Researcher: The target is a pyridoxamine 5'-phosphate oxidase family protein from Intrasporangiaceae: MSVKVELSELGEAMGHHDYAFLVCLGEERPHVLGVRPRLDGDRLLVDRIGSTATRLVGEHRGVTFVFPPREAGDRSLLVDGTVTDIGDGELVVTPEGAVLHRPA

The starting nanobody, numbered sequentially along its chain, is: QLQLVESGGGLVQAGGSLRLSCTASGSADWMGWFRQGPGKEREFVAVIITRDSNTYYVDSVKGRFTISRDNAKNTLYLQMNSLKSEDTAVYYCAAIRGYSDKWQYWGKGTRVTVSS

A model of the two together, with the target as the first chain:
Amino acid sequence: MSVKVELSELGEAMGHHDYAFLVCLGEERPHVLGVRPRLDGDRLLVDRIGSTATRLVGEHRGVTFVFPPREAGDRSLLVDGTVTDIGDGELVVTPEGAVLHRPA
Amino acid sequence: QLQLVESGGGLVQAGGSLRLSCTASGSADWMGWFRQGPGKEREFVAVIITRDSNTYYVDSVKGRFTISRDNAKNTLYLQMNSLKSEDTAVYYCAAIRGYSDKWQYWGKGTRVTVSS
């Protein structure tokens, strides 16, 4: 079950989480890596990404962040976005939608 | 509709250099090069982001290839140095406008053959 998070509330929602997994479109399977995104204005900044993730987002810019809950019973935060810039081991992502999701 | 026309392909000996050009009929937000070797899937080579001229290269060409553009001419370049036989491919210019997740516009390609 999912509850929409307005993008204007994204910073407050992210404050309940410690880290995320970045999910990129892969050829056969999703490529997933642990990240600590930072919100700067209306953009998410991600650093310390590897060459595989960078190549994949160059091929397809759509990504999802999955923020696990801190506590049992809390919801995950899912954020969809588009990579709008790449440089120096960093990604800039424009968020497009966010939901709070309860694990099945 | 954005049109992309590549040129500059040809036959070159290993260790040699070529410069590819791509003339675009208008502006784009991301421009890049892909290539398709014999019997292979098309693969990403390099991208330049028009807003800030940031670039990214696949590891196999890093340090050997340089992507650049001339905004006044809407022309994208790929300078290819220290060419290897595995660089043999049809090279495609590609572009993204707006917020598309995918590369929208593609040229017809220019053939590069690297002989040993």

Modeller: All structures and binding effects discussed here are computed predictions rather than experimental measurements.

Researcher: What does D52S do? The binder's D52 lies near the target's D85.

Modeller: It is predicted to improve binding greatly and joins the parent sequence, against which the next trial is compared. S52 hydrogen bonds to D85, on a target strand, so a favorable contact probably replaces repulsion between two acids.

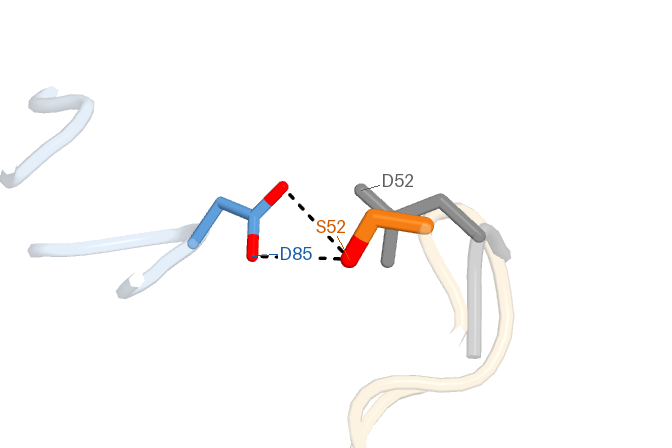
D52S beside target D85, with the old side chain gray, the new one orange and the target residue blue. Throughout, dashed lines are the polar contacts of just the one model drawn; a bond that most other predictions lack is treated as absent in the text.

Researcher: What if S52K replaces that serine, hydrogen bonded to target D85, with a positive charge?

Modeller: Predicted affinity decreases sharply, and S52 stays. No reliable bound arrangement emerges. Lysine may be too long for this spot despite its complementary charge.

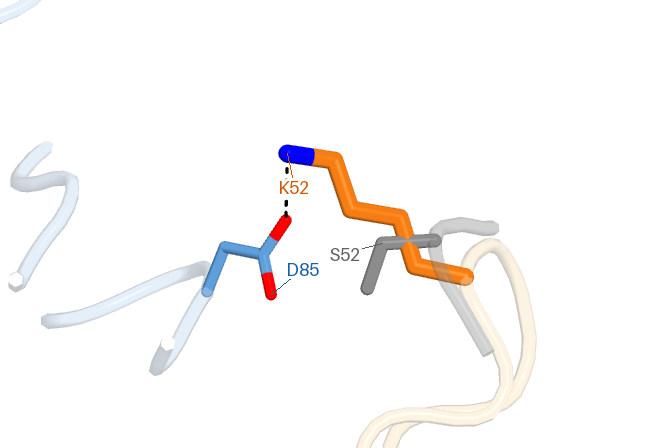
S52K beside target D85.

Researcher: The binder's Y99 rests against target T84 and T94. How does Y99T fare?

Modeller: It is expected to enhance affinity and is carried forward. T99 only grazes target R61, T82 and E96, so new contacts hardly explain the gain. Perhaps the bulky ring is awkward to accommodate.

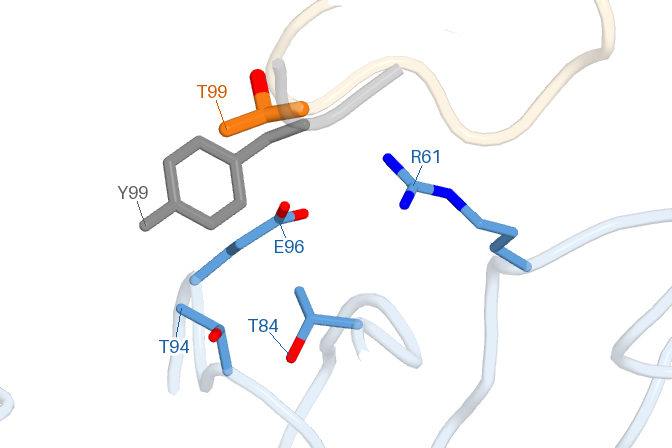
Y99T with target R61, T84, T94 and E96.

Researcher: And S52Y, which swaps the serine bonded to target D85 for a larger hydroxyl-bearing residue?

Modeller: That variant is a far poorer predicted binder, with no dependable placement on the target. Taken with aspartate and lysine, it suggests that this position needs something both small and uncharged.

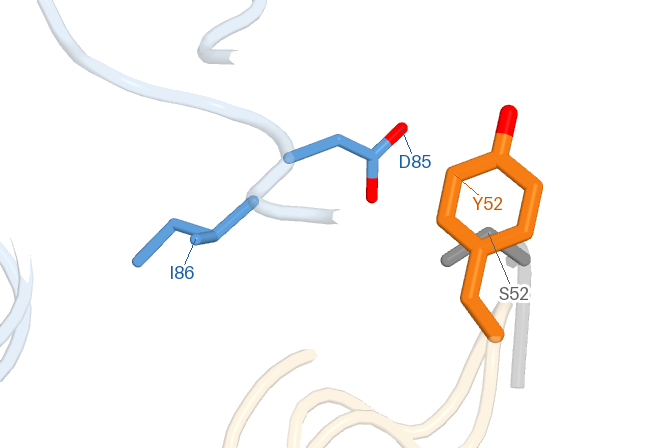
S52Y near target D85 and I86.

Researcher: The binder's W30 touches target G58, R61, V83, T84 and I86, and hydrogen bonds to the T84 backbone. What happens with W30M?

Modeller: It is predicted to impair binding severely, and the binding geometry becomes uncertain. Methionine is hydrophobic, but probably cannot replace the indole's broad surface or its hydrogen bond donor.

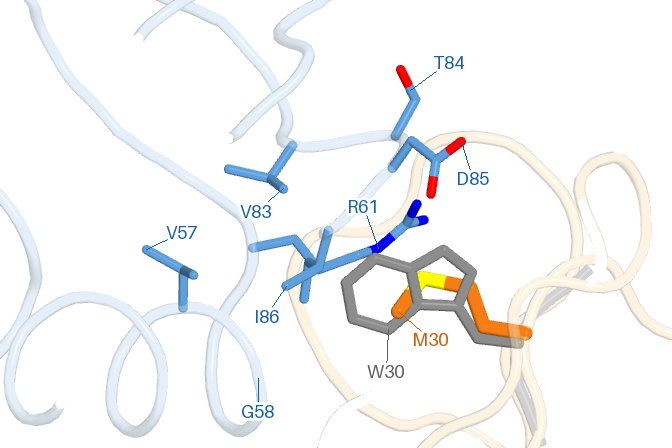
W30M among target residues including G58, R61, V83, T84 and I86.

Researcher: What about I49R? The binder's isoleucine lies against target D85 and I86.

Modeller: It is expected to reduce affinity greatly. There is no trustworthy complex to read contacts from, but a long, charged side chain may fit badly where isoleucine provides compact, nonpolar packing.

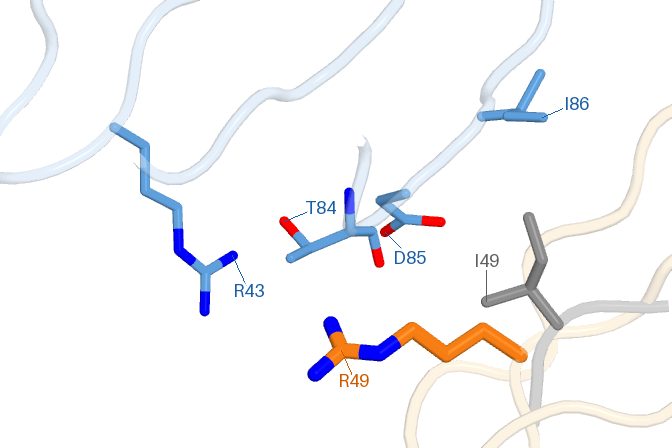
I49R with target R43, T84, D85 and I86.

Researcher: The binder's G98 hydrogen bonds through its backbone to target R61. What does G98R give?

Modeller: A much poorer predicted binder. The backbone bond survives, while binder V58 loses contact with target R55. The local contacts leave the drop unexplained; the loop may need glycine's flexibility or disfavor another positive charge near R61.

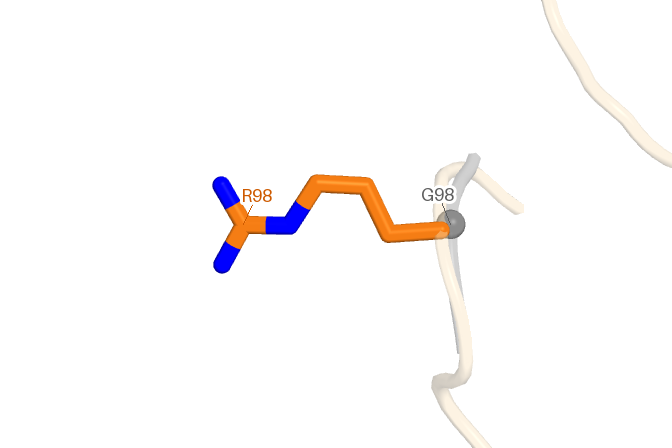
G98R, with no target residue close enough to be drawn.

Researcher: How about W103N? The binder's tryptophan hydrogen bonds to the backbone of target G58 and leans on E59.

Modeller: Predicted affinity decreases steeply, and the variant cannot be placed with confidence. Asparagine can donate a hydrogen bond, but likely lacks the reach and surface to cover this end of the target helix.

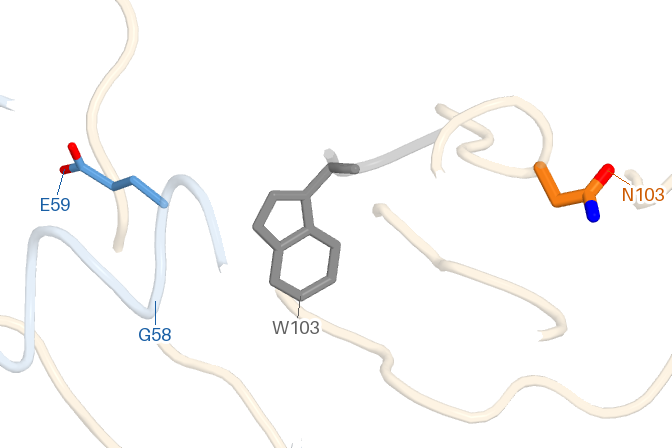
W103N laid onto the parent's pose, with target G58 and E59.

Researcher: The binder's I96 sits against target R61. What follows from I96V?

Modeller: It is predicted to impair binding, so I96 stays. Valine still touches R61, and binder T99 gains a backbone hydrogen bond to target T82. Neither explains the loss, though the shorter side chain may pack less snugly.

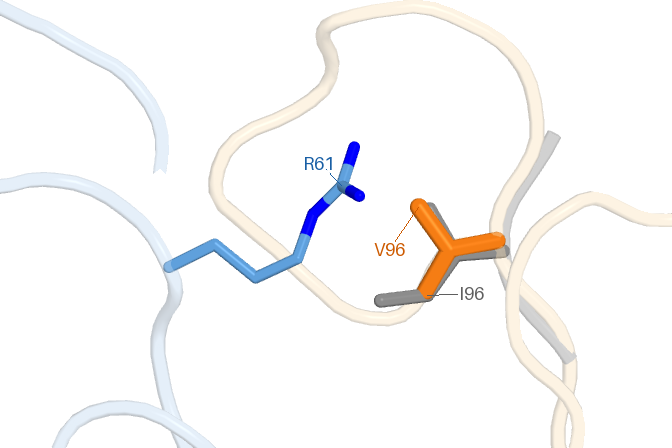
I96V beside target R61.

Researcher: The binder's D101 contacts target H60 and G62, hydrogen bonds to T82, pairs backbones with R61 and lies near E96. What does D101T do?

Modeller: Predicted affinity increases, and T101 enters the parent sequence. It keeps the backbone pairing, hydrogen bonds to target H60 and fits against R61, G62 and T82. Relief of repulsion with target E96 is a likely reason.

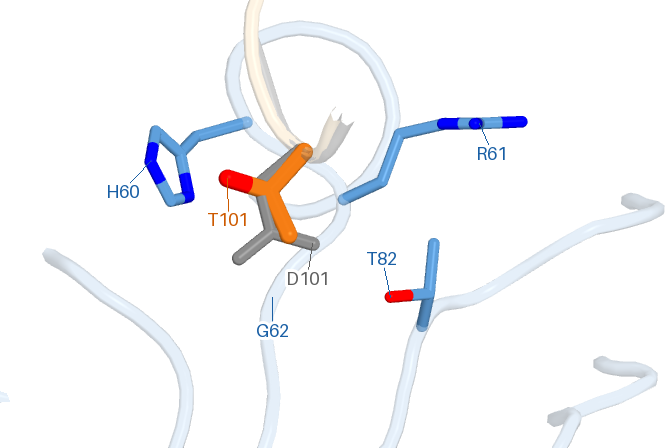
D101T with target H60, R61, G62 and T82.

Researcher: And Y56R? The binder's tyrosine lies along T54 and R55 in the target helix and hydrogen bonds to the S51 backbone.

Modeller: It is expected to reduce affinity. Arginine touches target T54 and I86 but loses the hydrogen bond, while binder F44 and V58 lose contact with target G58 and R55, respectively. A neutral ring probably suits the neighborhood of R55 better than another cation.

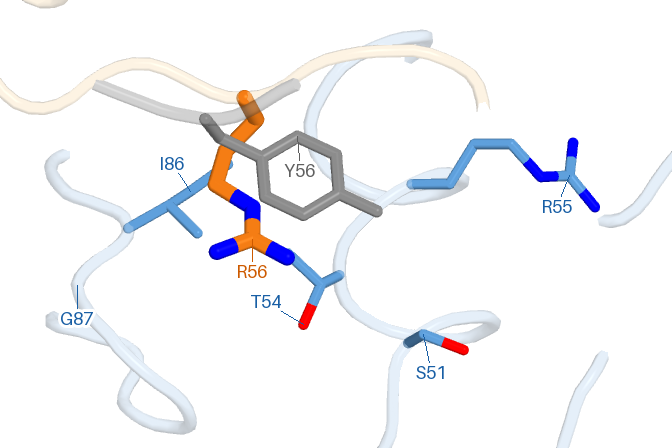
Y56R with target S51, T54, R55, I86 and G87.

Researcher: What does I49K do in place of the isoleucine touching target D85 and I86?

Modeller: It makes a far poorer predicted binder, without a credible bound position. As with arginine, the nearby acid apparently cannot compensate for giving up a branched hydrophobic side chain.

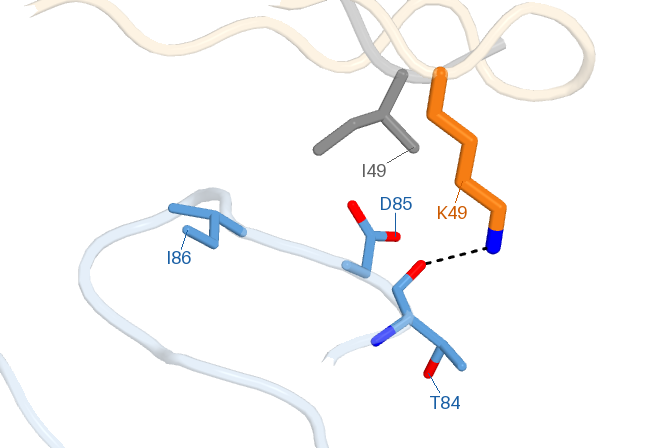
I49K near target T84, D85 and I86.

Researcher: The binder's W30 spans target G58, R61 and the strand around T84. How does W30L compare?

Modeller: Predicted affinity decreases greatly. Leucine reaches only target R61. Binder I49 and N54 also lose their contacts with target I86, and binder W103 its packing against target E59, suggesting that the large ring helps seat the wider interface.

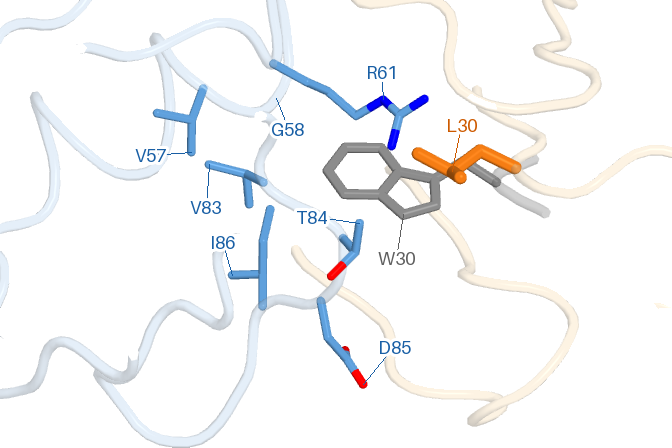
W30L among target residues including G58, R61, T84 and I86.

Researcher: The binder's T99 just brushes target R61, T82 and E96. What about T99A?

Modeller: Predicted binding is essentially unchanged, and the parent sequence keeps threonine. Alanine makes the same faint contacts, which suggests that the benefit of Y99T comes from removing tyrosine's bulk.

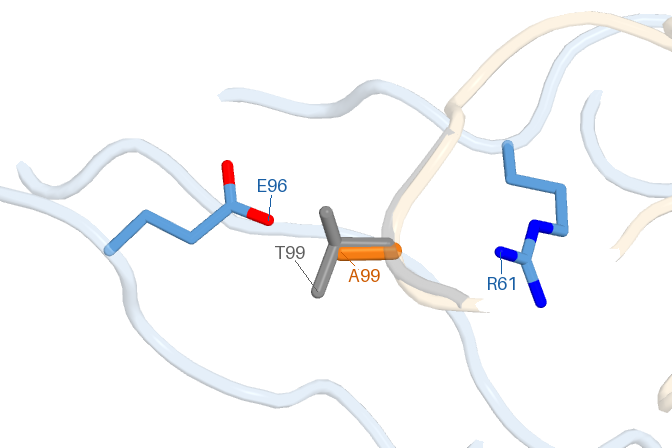
T99A with target R61 and E96.

Researcher: And T101Y? The binder's threonine hydrogen bonds to target H60, pairs backbones with R61 and touches G62 and T82.

Modeller: Predicted affinity is about the same, so T101 remains. Tyrosine preserves the backbone pairing, contacts target H60, G62, T82 and E96, and hydrogen bonds to E96. Avoiding negative charge seems to matter more here than size.

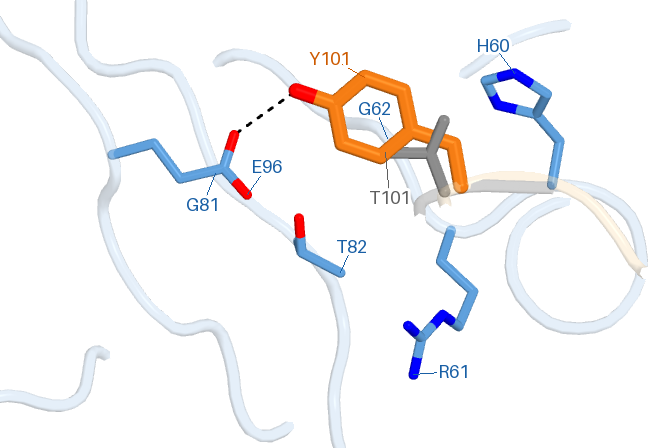
T101Y among target residues including H60, R61, T82 and E96.

Researcher: The binder's N54 hydrogen bonds to target D85 and the backbone of I86. What does N54F do?

Modeller: It is predicted to impair binding heavily. Phenylalanine rests on target T54 and I86 but forms neither bond. Binder W103 gains a hydrogen bond to the target's E59 backbone, while binder F44, V58 and T101 lose interactions. Nonpolar packing appears a poor replacement for polar bonds to this strand.

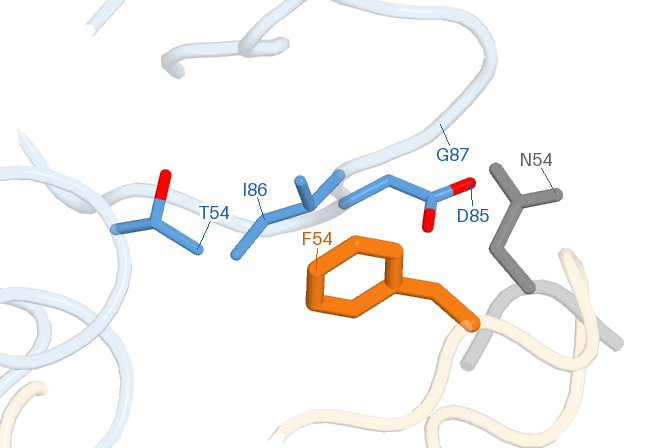
N54F with target T54, D85, I86 and G87.

Researcher: What happens with K102H, where the binder's lysine lies against target H60?

Modeller: It is a comparable predicted binder, and K102 is retained. Histidine keeps the contact and adds a hydrogen bond to H60, which may do little more than replace bonds to water.

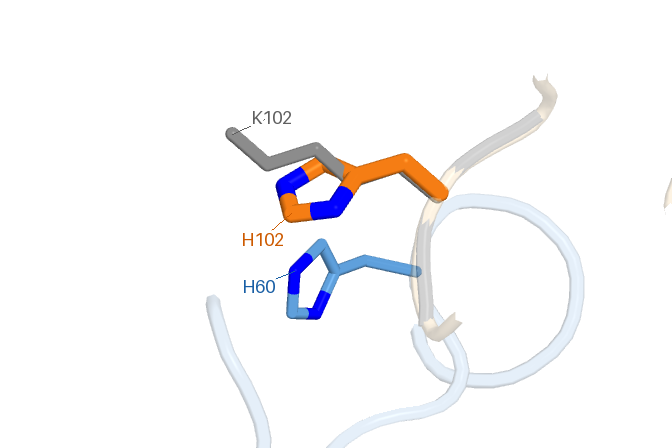
K102H beside target H60.

Researcher: How does W30S fare, replacing the ring that stretches from target G58 to I86 and bonds to the T84 backbone?

Modeller: It is expected to reduce affinity sharply. Serine hydrogen bonds to target R61, and binder T99 gains a backbone bond to target T82, but the ring's packing is gone. Binder I49 and N54 disengage from target I86, and binder Y56 from target R55. Like methionine and leucine, serine presumably cannot fill the space.

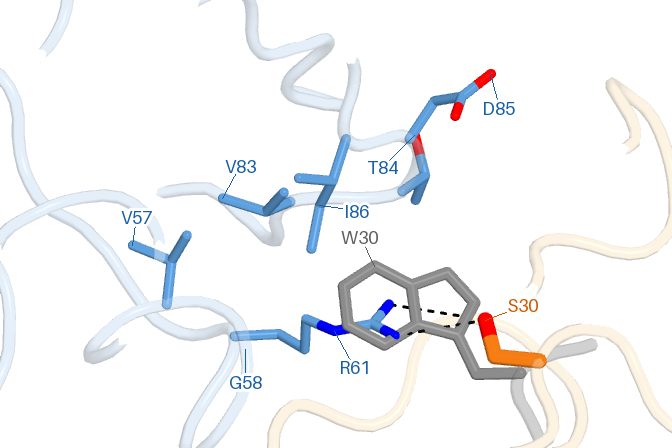
W30S among target residues including G58, R61, T84 and I86.

Researcher: What about I96D, putting an acid where the binder's isoleucine meets target R61?

Modeller: Predicted affinity decreases greatly. Aspartate forms a salt bridge with R61, but binder G98 loses its backbone bond to that arginine, and binder W30 its contact with target G58. Together with valine, this suggests that R61 is best supported by isoleucine's full nonpolar surface.

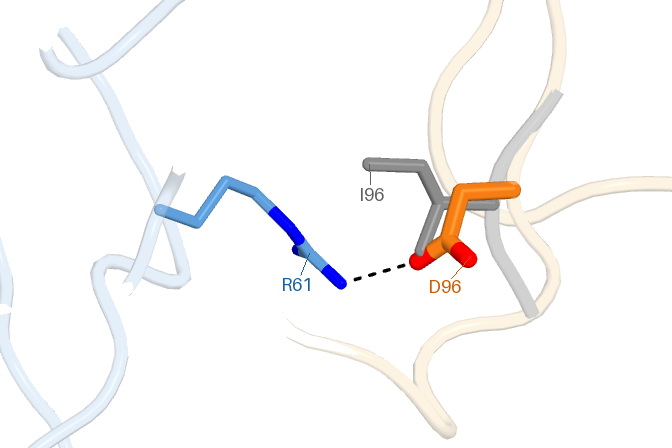
I96D beside target R61.

Researcher: Which design comes out best overall?

Modeller: D52S+Y99T+D101T, a far better predicted binder than the start, with a confidently modelled interface: QLQLVESGGGLVQAGGSLRLSCTASGSADWMGWFRQGPGKEREFVAVIITRSSNTYYVDSVKGRFTISRDNAKNTLYLQMNSLKSEDTAVYYCAAIRGTSTKWQYWGKGTRVTVSS

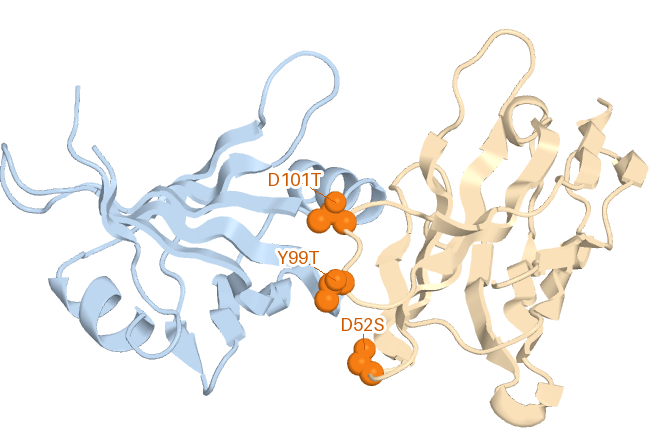
The whole final complex, with the target pale blue, the binder pale orange and the side chains that differ from the start as orange spheres.

Researcher: What does this target want from a binder?

Modeller: The predictions favor an interface carried by the binder's aromatic residues: W30 between the target's helix and strand, with Y56 and W103 along the helix. They favor isoleucine at binder positions 49 and 96, and glycine at 98, whose backbone joins those of S100 and T101 in holding target R61.

Near target D85, they prefer small, neutral hydrogen bonding residues, the binder's S52 and N54. Binder position 99 does best small, 101 accepts neutral threonine or tyrosine, and 102 takes lysine or histidine.

They argue against acids near target D85 or E96, bulk at binder position 52, and shrinking either interface tryptophan. They also disfavor substitutions that trade a good fit for an opposite charge, which reduce predicted affinity at binder positions 49, 52 and 96.